The binder, an antibody Fv, covered a mixed surface on a response regulator from Oligoflexus: a loop with an exposed aromatic ring, a charged helix, a short strand and one face of a second helix. All structures and binding outcomes described here were computed, and none was measured.

Target sequence: MAEPQRFAILIVDDEQDLCESLAYVLEDFGFETSTATTTAQAYHQIMNGRVDIVLSDVRMPGENGVEMIRRVRKQKPHEPVFILMTGFTDISEKDALAAGAEVMLRKPVKLEQLQVLLERIRKQLQEKAPA

Starting design: VH: EVKLHQSGAELVNPGASVKISCKAPGYTSTDYYLEWVKQRPGHGLEWIGEILTLNSDTNYNEKFKDKATFTADTSSNTAYMQLSSLTSDDSAVYYCAKPTLAYWGQGTTVTVSS VL: DIELTQSPSSMYASLGERVTITCKASQDIKGAVNWFQQKPGKSPKTLIYHNDKLDDGVPSRFSGSGSGQDYSLIISSLEFEDMGIYYCLQHHQLPFTFGGGTKLELK

Predicted structure:
Amino acid sequence: MAEPQRFAILIVDDEQDLCESLAYVLEDFGFETSTATTTAQAYHQIMNGRVDIVLSDVRMPGENGVEMIRRVRKQKPHEPVFILMTGFTDISEKDALAAGAEVMLRKPVKLEQLQVLLERIRKQLQEKAPA
Amino acid sequence: EVKLHQSGAELVNPGASVKISCKAPGYTSTDYYLEWVKQRPGHGLEWIGEILTLNSDTNYNEKFKDKATFTADTSSNTAYMQLSSLTSDDSAVYYCAKPTLAYWGQGTTVTVSS
Amino acid sequence: DIELTQSPSSMYASLGERVTITCKASQDIKGAVNWFQQKPGKSPKTLIYHNDKLDDGVPSRFSGSGSGQDYSLIISSLEFEDMGIYYCLQHHQLPFTFGGGTKLELK
């Protein structure tokens, strides 16, 4: 039961049905959700709305998730928190962390482990936010 | 230069257990999988498994699933590997590493006396 | 499990020589290869990550290349400090596996 505004997660994946399924699960975890099926849509929402956390697949048509992070970090060096979901061959972890990703998860992502991760991030964001 | 620091060498009896620690220095703004690697003289390098310390997500090489157990203490940024039921085949240097980030521990030598 | 076969298992080379070490995978690993150097009594050191990316502080005489199942580490002009054992690693799928190593010695 949160009277303060819930933290907002943007889900980025080119599969619309996956975005909708994750949004349902993440709302049950206590987050406000939004979705984007392209990095252009995601970038627009990050720049023009409140997004605390981005949960993004790396592999997408055109611009990949790491390239999107680099663009965002030019304007917003410290927010949002980027969590990347990656296959073992999609990118190097070193390059993603250098671009500004905070966490990388290996696919397939286990929902229990995602919940534990997001709860820790929620607490970190609460500690940094003025009351 | 970021380096992983491992606990010291162990001389142990057969059948015993040992717990090796691996600590990153105070730089912890990001989280990544920590790899455990075994090296025996003449046998090259073997991947034991990995742990993501933030949420304790673990993946084990099937060969080592009954030998090694990974844990982590996120408050101290320290990962642990426990090796159980030690035999002479477990005598080796054990590394913690992040190969894609080019960070390797200094190694922990485990010697199982016969 | 993906098997990596390194060739040669050992070799002698002269200073200034071009050295090529190969790593052949049992299946397509799509460039998910790292290369390491290990000197006696030391931890491995990353040279190349993700097929062809040079790690920070590694001399430019080192390079990596390859695709599919066939990968190479190249030293364009051998230096004395390049002696040691070289390993490849695949990170395409679990379990991660290493090549058997290549020992490089001065002729």

Residues are numbered sequentially along each chain, not by an antibody scheme. At the start, the light chain lay over the target's Phe88 loop and the helix bearing Lys94 and Asp95. The heavy chain reached from that helix across the target's strand, at Arg106, to the helix bearing Gln113, Leu117 and Arg120.

## Variant 1: light D56L

Light D56L came out behind the starting design in the prediction. Asp56, in CDR-L2, had formed a salt bridge with target Lys94, which leucine cannot make. The variant could not be placed reliably on the target, so the lost charge pair was only a likely cause.

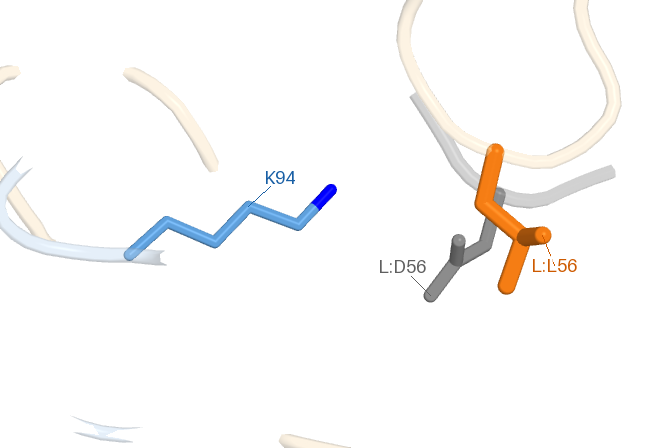
Light D56L beside target Lys94, with the old side chain in gray, the new one in orange and target residues in blue. These views use one predicted model apiece and draw its polar contacts as dashes; the text goes by what most predictions agree on, which may be fewer bonds.

## Variant 2: light L94K

Light L94K was predicted to be harmful, and the starting design stayed. Leu94, in CDR-L3, had rested against target Phe88. No dependable pose emerged with lysine, whose charged tip was probably a poor substitute for hydrocarbon beside that ring.

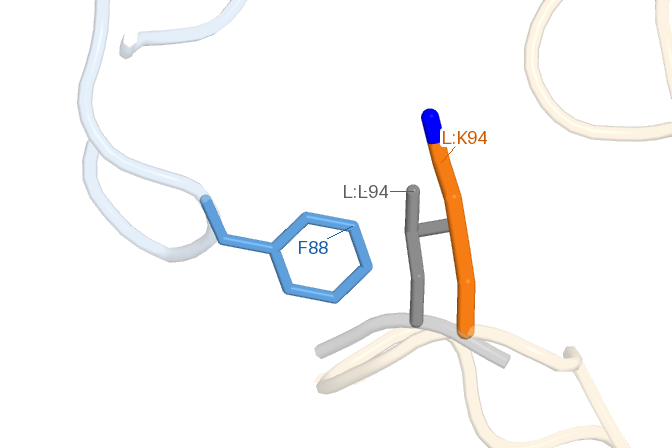
Light L94K beside target Phe88.

## Variant 3: heavy D31Y

Heavy D31Y improved predicted binding and gave the best design so far. Asp31, in CDR-H1, had only grazed target Glu102, Val103 and Met104. Tyrosine lay against target Val103, Leu117 and Arg120 and hydrogen-bonded to the arginine. The added contact, or the removal of an acid near Glu102, apparently outweighed heavy Asn55 losing its hold on target Gln113 and Val116.

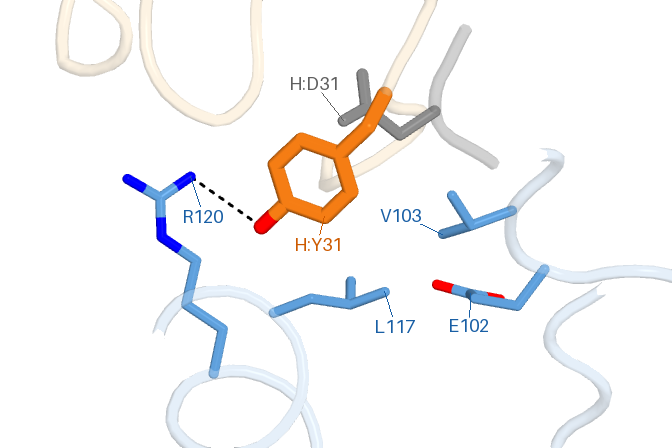
Heavy D31Y with target Glu102, Val103, Leu117 and Arg120.

## Variant 4: light L94R

Light L94R ranked far lower than the best design so far and was dropped. With no credible pose, the fate of leucine's contact with target Phe88 was unknown. Both lysine and arginine had now lost here, suggesting that a long, positive side chain did not suit the site.

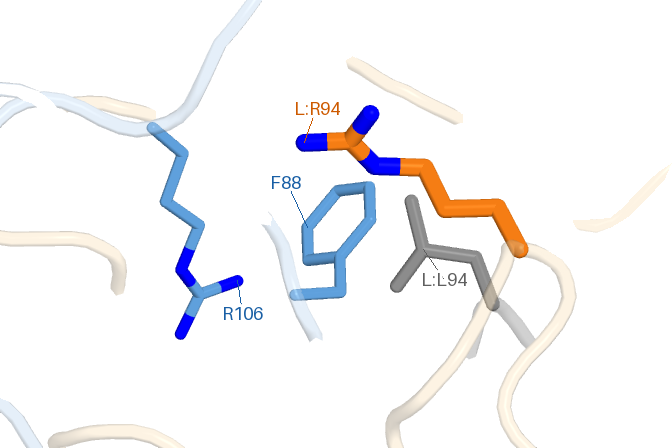
Light L94R with target Phe88 and Arg106.

## Variant 5: heavy Y31W and Y33K

Together, heavy Y31W and Y33K were computed to be strongly unfavorable, and neither was kept. In CDR-H1, tryptophan removed the hydroxyl from a residue that had hydrogen-bonded to target Arg120, while lysine put a positive charge where Tyr33 had leaned on target Arg106. The modelled complex was too uncertain to interpret, and the pair did not separate these effects.

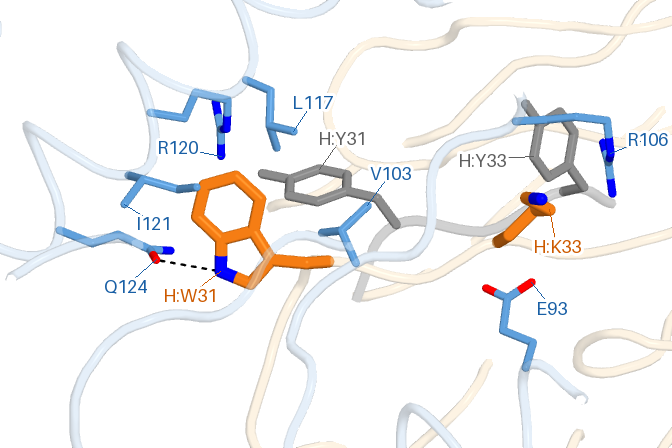
Heavy Y31W and Y33K with target residues including Val103, Arg106, Leu117 and Arg120.

## Variant 6: light Y49L

Predicted binding was reduced by light Y49L, so tyrosine remained. This framework residue had spanned target Ser92, Lys94 and Asp95, with a hydrogen bond to Asp95. Leucine, smaller and lacking a hydroxyl, touched only Lys94. New contacts from heavy Tyr103 to target Lys94 and from light His50 to the target's Asp90 backbone apparently did not compensate.

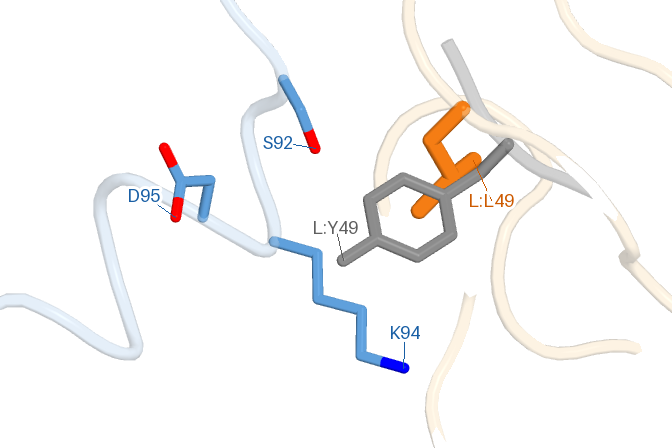
Light Y49L with target Ser92, Lys94 and Asp95.

## Variant 7: heavy Y33V and light Y49E

Heavy Y33V with light Y49E came out far behind in the prediction and was discarded. Valine removed the ring beside target Arg106, and glutamate put an acid where tyrosine had hydrogen-bonded to target Asp95. Lost packing, charge repulsion or both could have been responsible, but there was no trustworthy pose to consult.

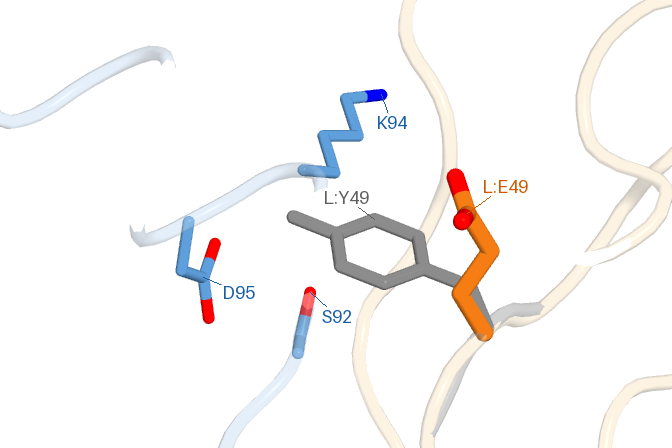
Light Y49E laid onto the earlier design's pose, with target Ser92, Lys94 and Asp95.

## Variant 8: light H50L

Light H50L ranked lower and was not carried forward. His50, in CDR-L2, had only brushed target Thr89, Ile91 and Ser92, whereas leucine settled against Ile91 and Ser92. These local contacts did not explain the result, although elsewhere heavy Tyr31 lost its hydrogen bond to target Arg120.

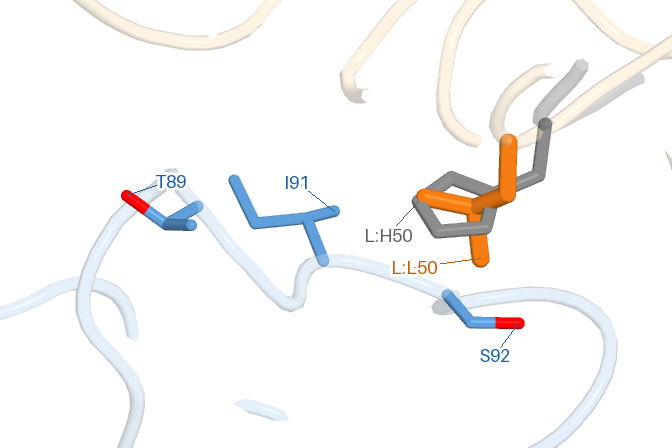
Light H50L with target Thr89, Ile91 and Ser92.

## Variant 9: heavy Y31K and light H92Y

Heavy Y31K with light H92Y came out ahead in the prediction, and both mutations were kept. Heavy Lys31 traded tyrosine's contacts with target Val103, Leu117 and Arg120 for a salt bridge with target Glu102. Light Tyr92, in CDR-L3, lay against target Thr89 as histidine had. Heavy Leu52 now met target Val103, and heavy Asn55 regained its hydrogen bond to the target's Gln113 backbone. The new charge pair plausibly helped, but neither mutation was tested alone.

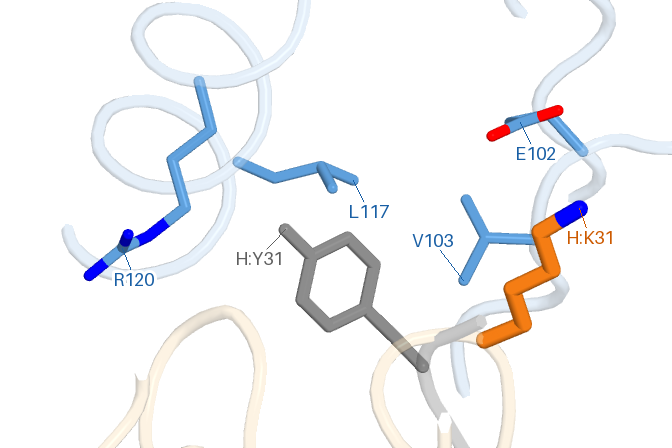
Heavy Y31K with target Glu102, Val103, Leu117 and Arg120.

## Variant 10: heavy L54F and light D55K

Combining heavy L54F with light D55K sharply reduced predicted binding, and both were dropped. Heavy Leu54, in CDR-H2, had fitted against target Leu117 and Arg120, and light Asp55, in CDR-L2, had formed a salt bridge with target Lys94. The variant's placement was unresolved. Phenylalanine may have crowded the helix, or the new lysine may have repelled Lys94.

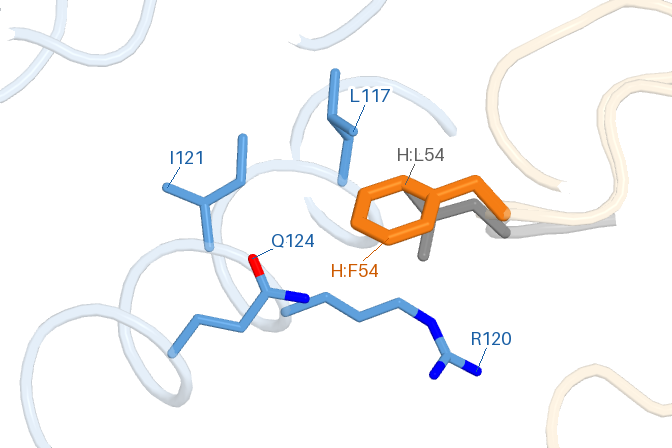
Heavy L54F with target Leu117, Arg120, Ile121 and Gln124.

## Variant 11: heavy N55D

Heavy N55D was computed to be unfavorable, so asparagine stayed. Asn55, in CDR-H2, had touched target Gln113 and Val116 and hydrogen-bonded to the Gln113 backbone. Aspartate still bonded to Gln113 but lost the backbone bond and the Val116 contact. A likely reason was that an amide can donate a hydrogen bond to a backbone carbonyl, while a carboxylate cannot.

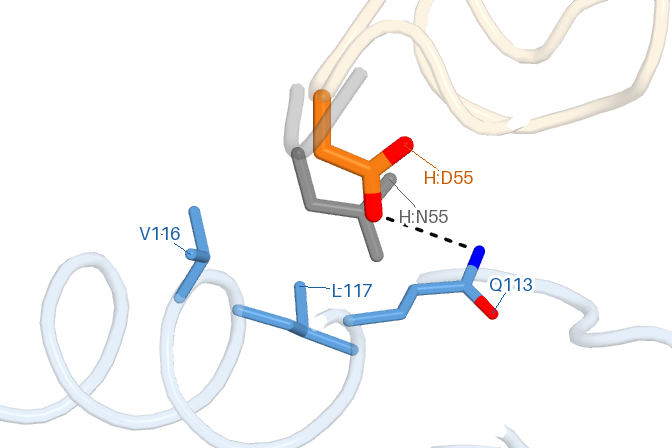
Heavy N55D with target Gln113, Val116 and Leu117.

## Variant 12: heavy Y33K

On its own, heavy Y33K was predicted to be very harmful and was rejected. Tyr33 had lain against target Leu105 and Arg106, and lysine yielded no convincing pose. An aromatic face complements arginine, whereas another cation would be expected to repel it. This mutation could therefore have accounted for variant 5, leaving the effect of heavy Trp31 unknown.

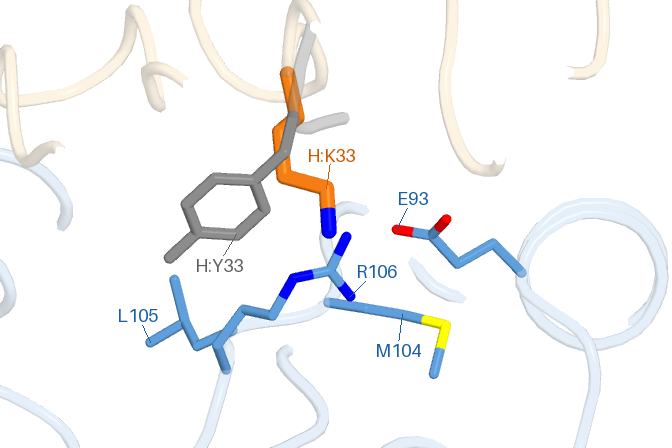
Heavy Y33K laid onto the earlier design's pose, with target Glu93, Met104, Leu105 and Arg106.

## Variant 13: heavy K31R and P99L

The variant with heavy K31R and P99L ranked higher and became the best design so far. Arg31 only skimmed target Leu97, Glu102 and Val103, without lysine's salt bridge. In CDR-H3, Pro99 had made no steady contact, but leucine pressed against target Lys94. Target Glu93 exchanged its salt bridge with heavy Lys98 for hydrogen bonds to the backbones of heavy Tyr33 and Thr100, and Lys98 no longer sat near the like charge of target Arg106. Removing proline may have let the loop resettle, though the credit could not be divided between the mutations.

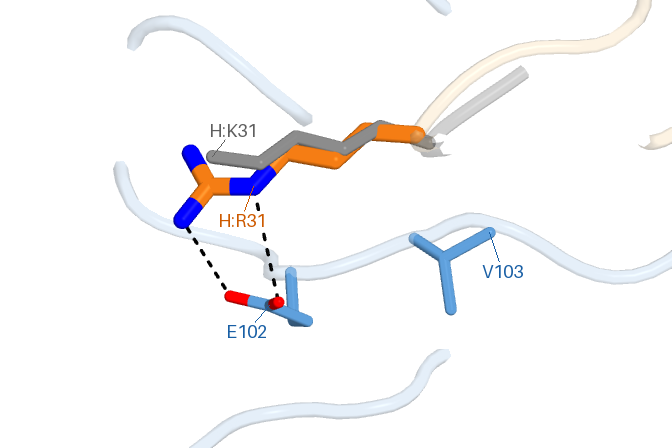
Heavy K31R with target Glu102 and Val103.

## Variant 14: heavy Y33N and light Y49K

Heavy Y33N with light Y49K fell far behind in the prediction, and neither was retained. Heavy Tyr33 had rested on target Arg106 and hydrogen-bonded to its backbone, while light Tyr49 had covered target Ser92 and Lys94 and bonded to Asp95. No reliable complex was obtained. As in variant 7, both rings were gone, and their replacements probably could not supply the same broad contact.

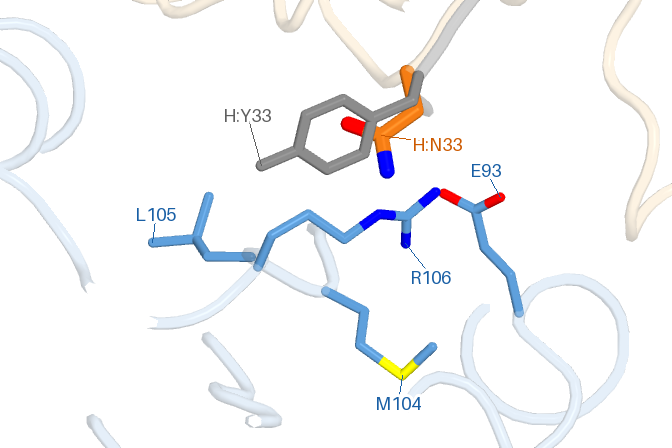
Heavy Y33N laid onto the earlier design's pose, with target Glu93, Met104, Leu105 and Arg106.

## Variant 15: light D55N

Light D55N was predicted to be helpful and was kept. The salt bridge to target Lys94 became a hydrogen bond, and light Tyr49 gained packing against target Asp95. Light Asp56 still paired with Lys94, so a neutral amide may have served the lysine while easing repulsion between neighboring acids.

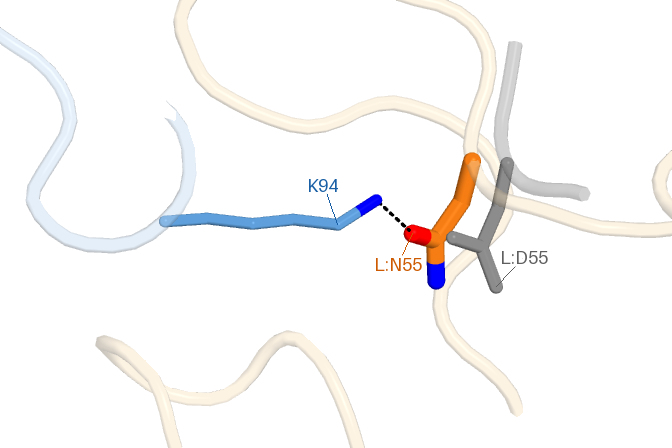
Light D55N beside target Lys94.

## The final design and the target's preferences

Variant 15 was the best overall and ranked far higher than the start, with a confidently predicted interface. It carried heavy D31R and P99L and light D55N and H92Y.

Final design: VH: EVKLHQSGAELVNPGASVKISCKAPGYTSTRYYLEWVKQRPGHGLEWIGEILTLNSDTNYNEKFKDKATFTADTSSNTAYMQLSSLTSDDSAVYYCAKLTLAYWGQGTTVTVSS VL: DIELTQSPSSMYASLGERVTITCKASQDIKGAVNWFQQKPGKSPKTLIYHNDKLNDGVPSRFSGSGSGQDYSLIISSLEFEDMGIYYCLQHYQLPFTFGGGTKLELK

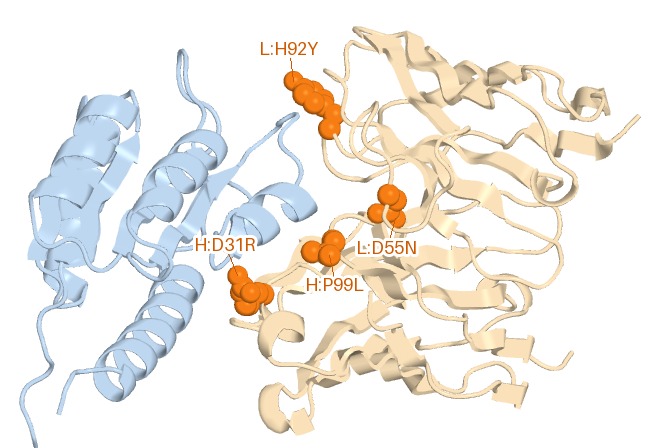
The whole final complex, with the target in pale blue, the binder in pale orange and side chains that differ from the start as orange spheres.

Around target Arg106, the predictions favored tyrosine at heavy 33, alongside salt bridges from heavy Glu35 and Glu50, which were never varied. At target Lys94 and Asp95, they favored light Tyr49, an acid at light 56 and a neutral amide at light 55, with heavy Leu99 and light Lys53 adding contact. Along the target's other helix, an amide at heavy 55 was preferred to an acid, next to the hydrophobic packing of heavy Leu54.

Heavy 31 was more permissive, since tyrosine, lysine and arginine each appeared in an improved design. In the final model, the arginine did form a salt bridge with target Glu102, and light Tyr92 and Gln93 covered target Phe88.

The predictions disfavored positive side chains at light 94 and heavy 33, and leucine at light 49, 50 or 56. They also went against heavy Phe54 combined with light Lys55, and strongly against every variant that gave up heavy Tyr33.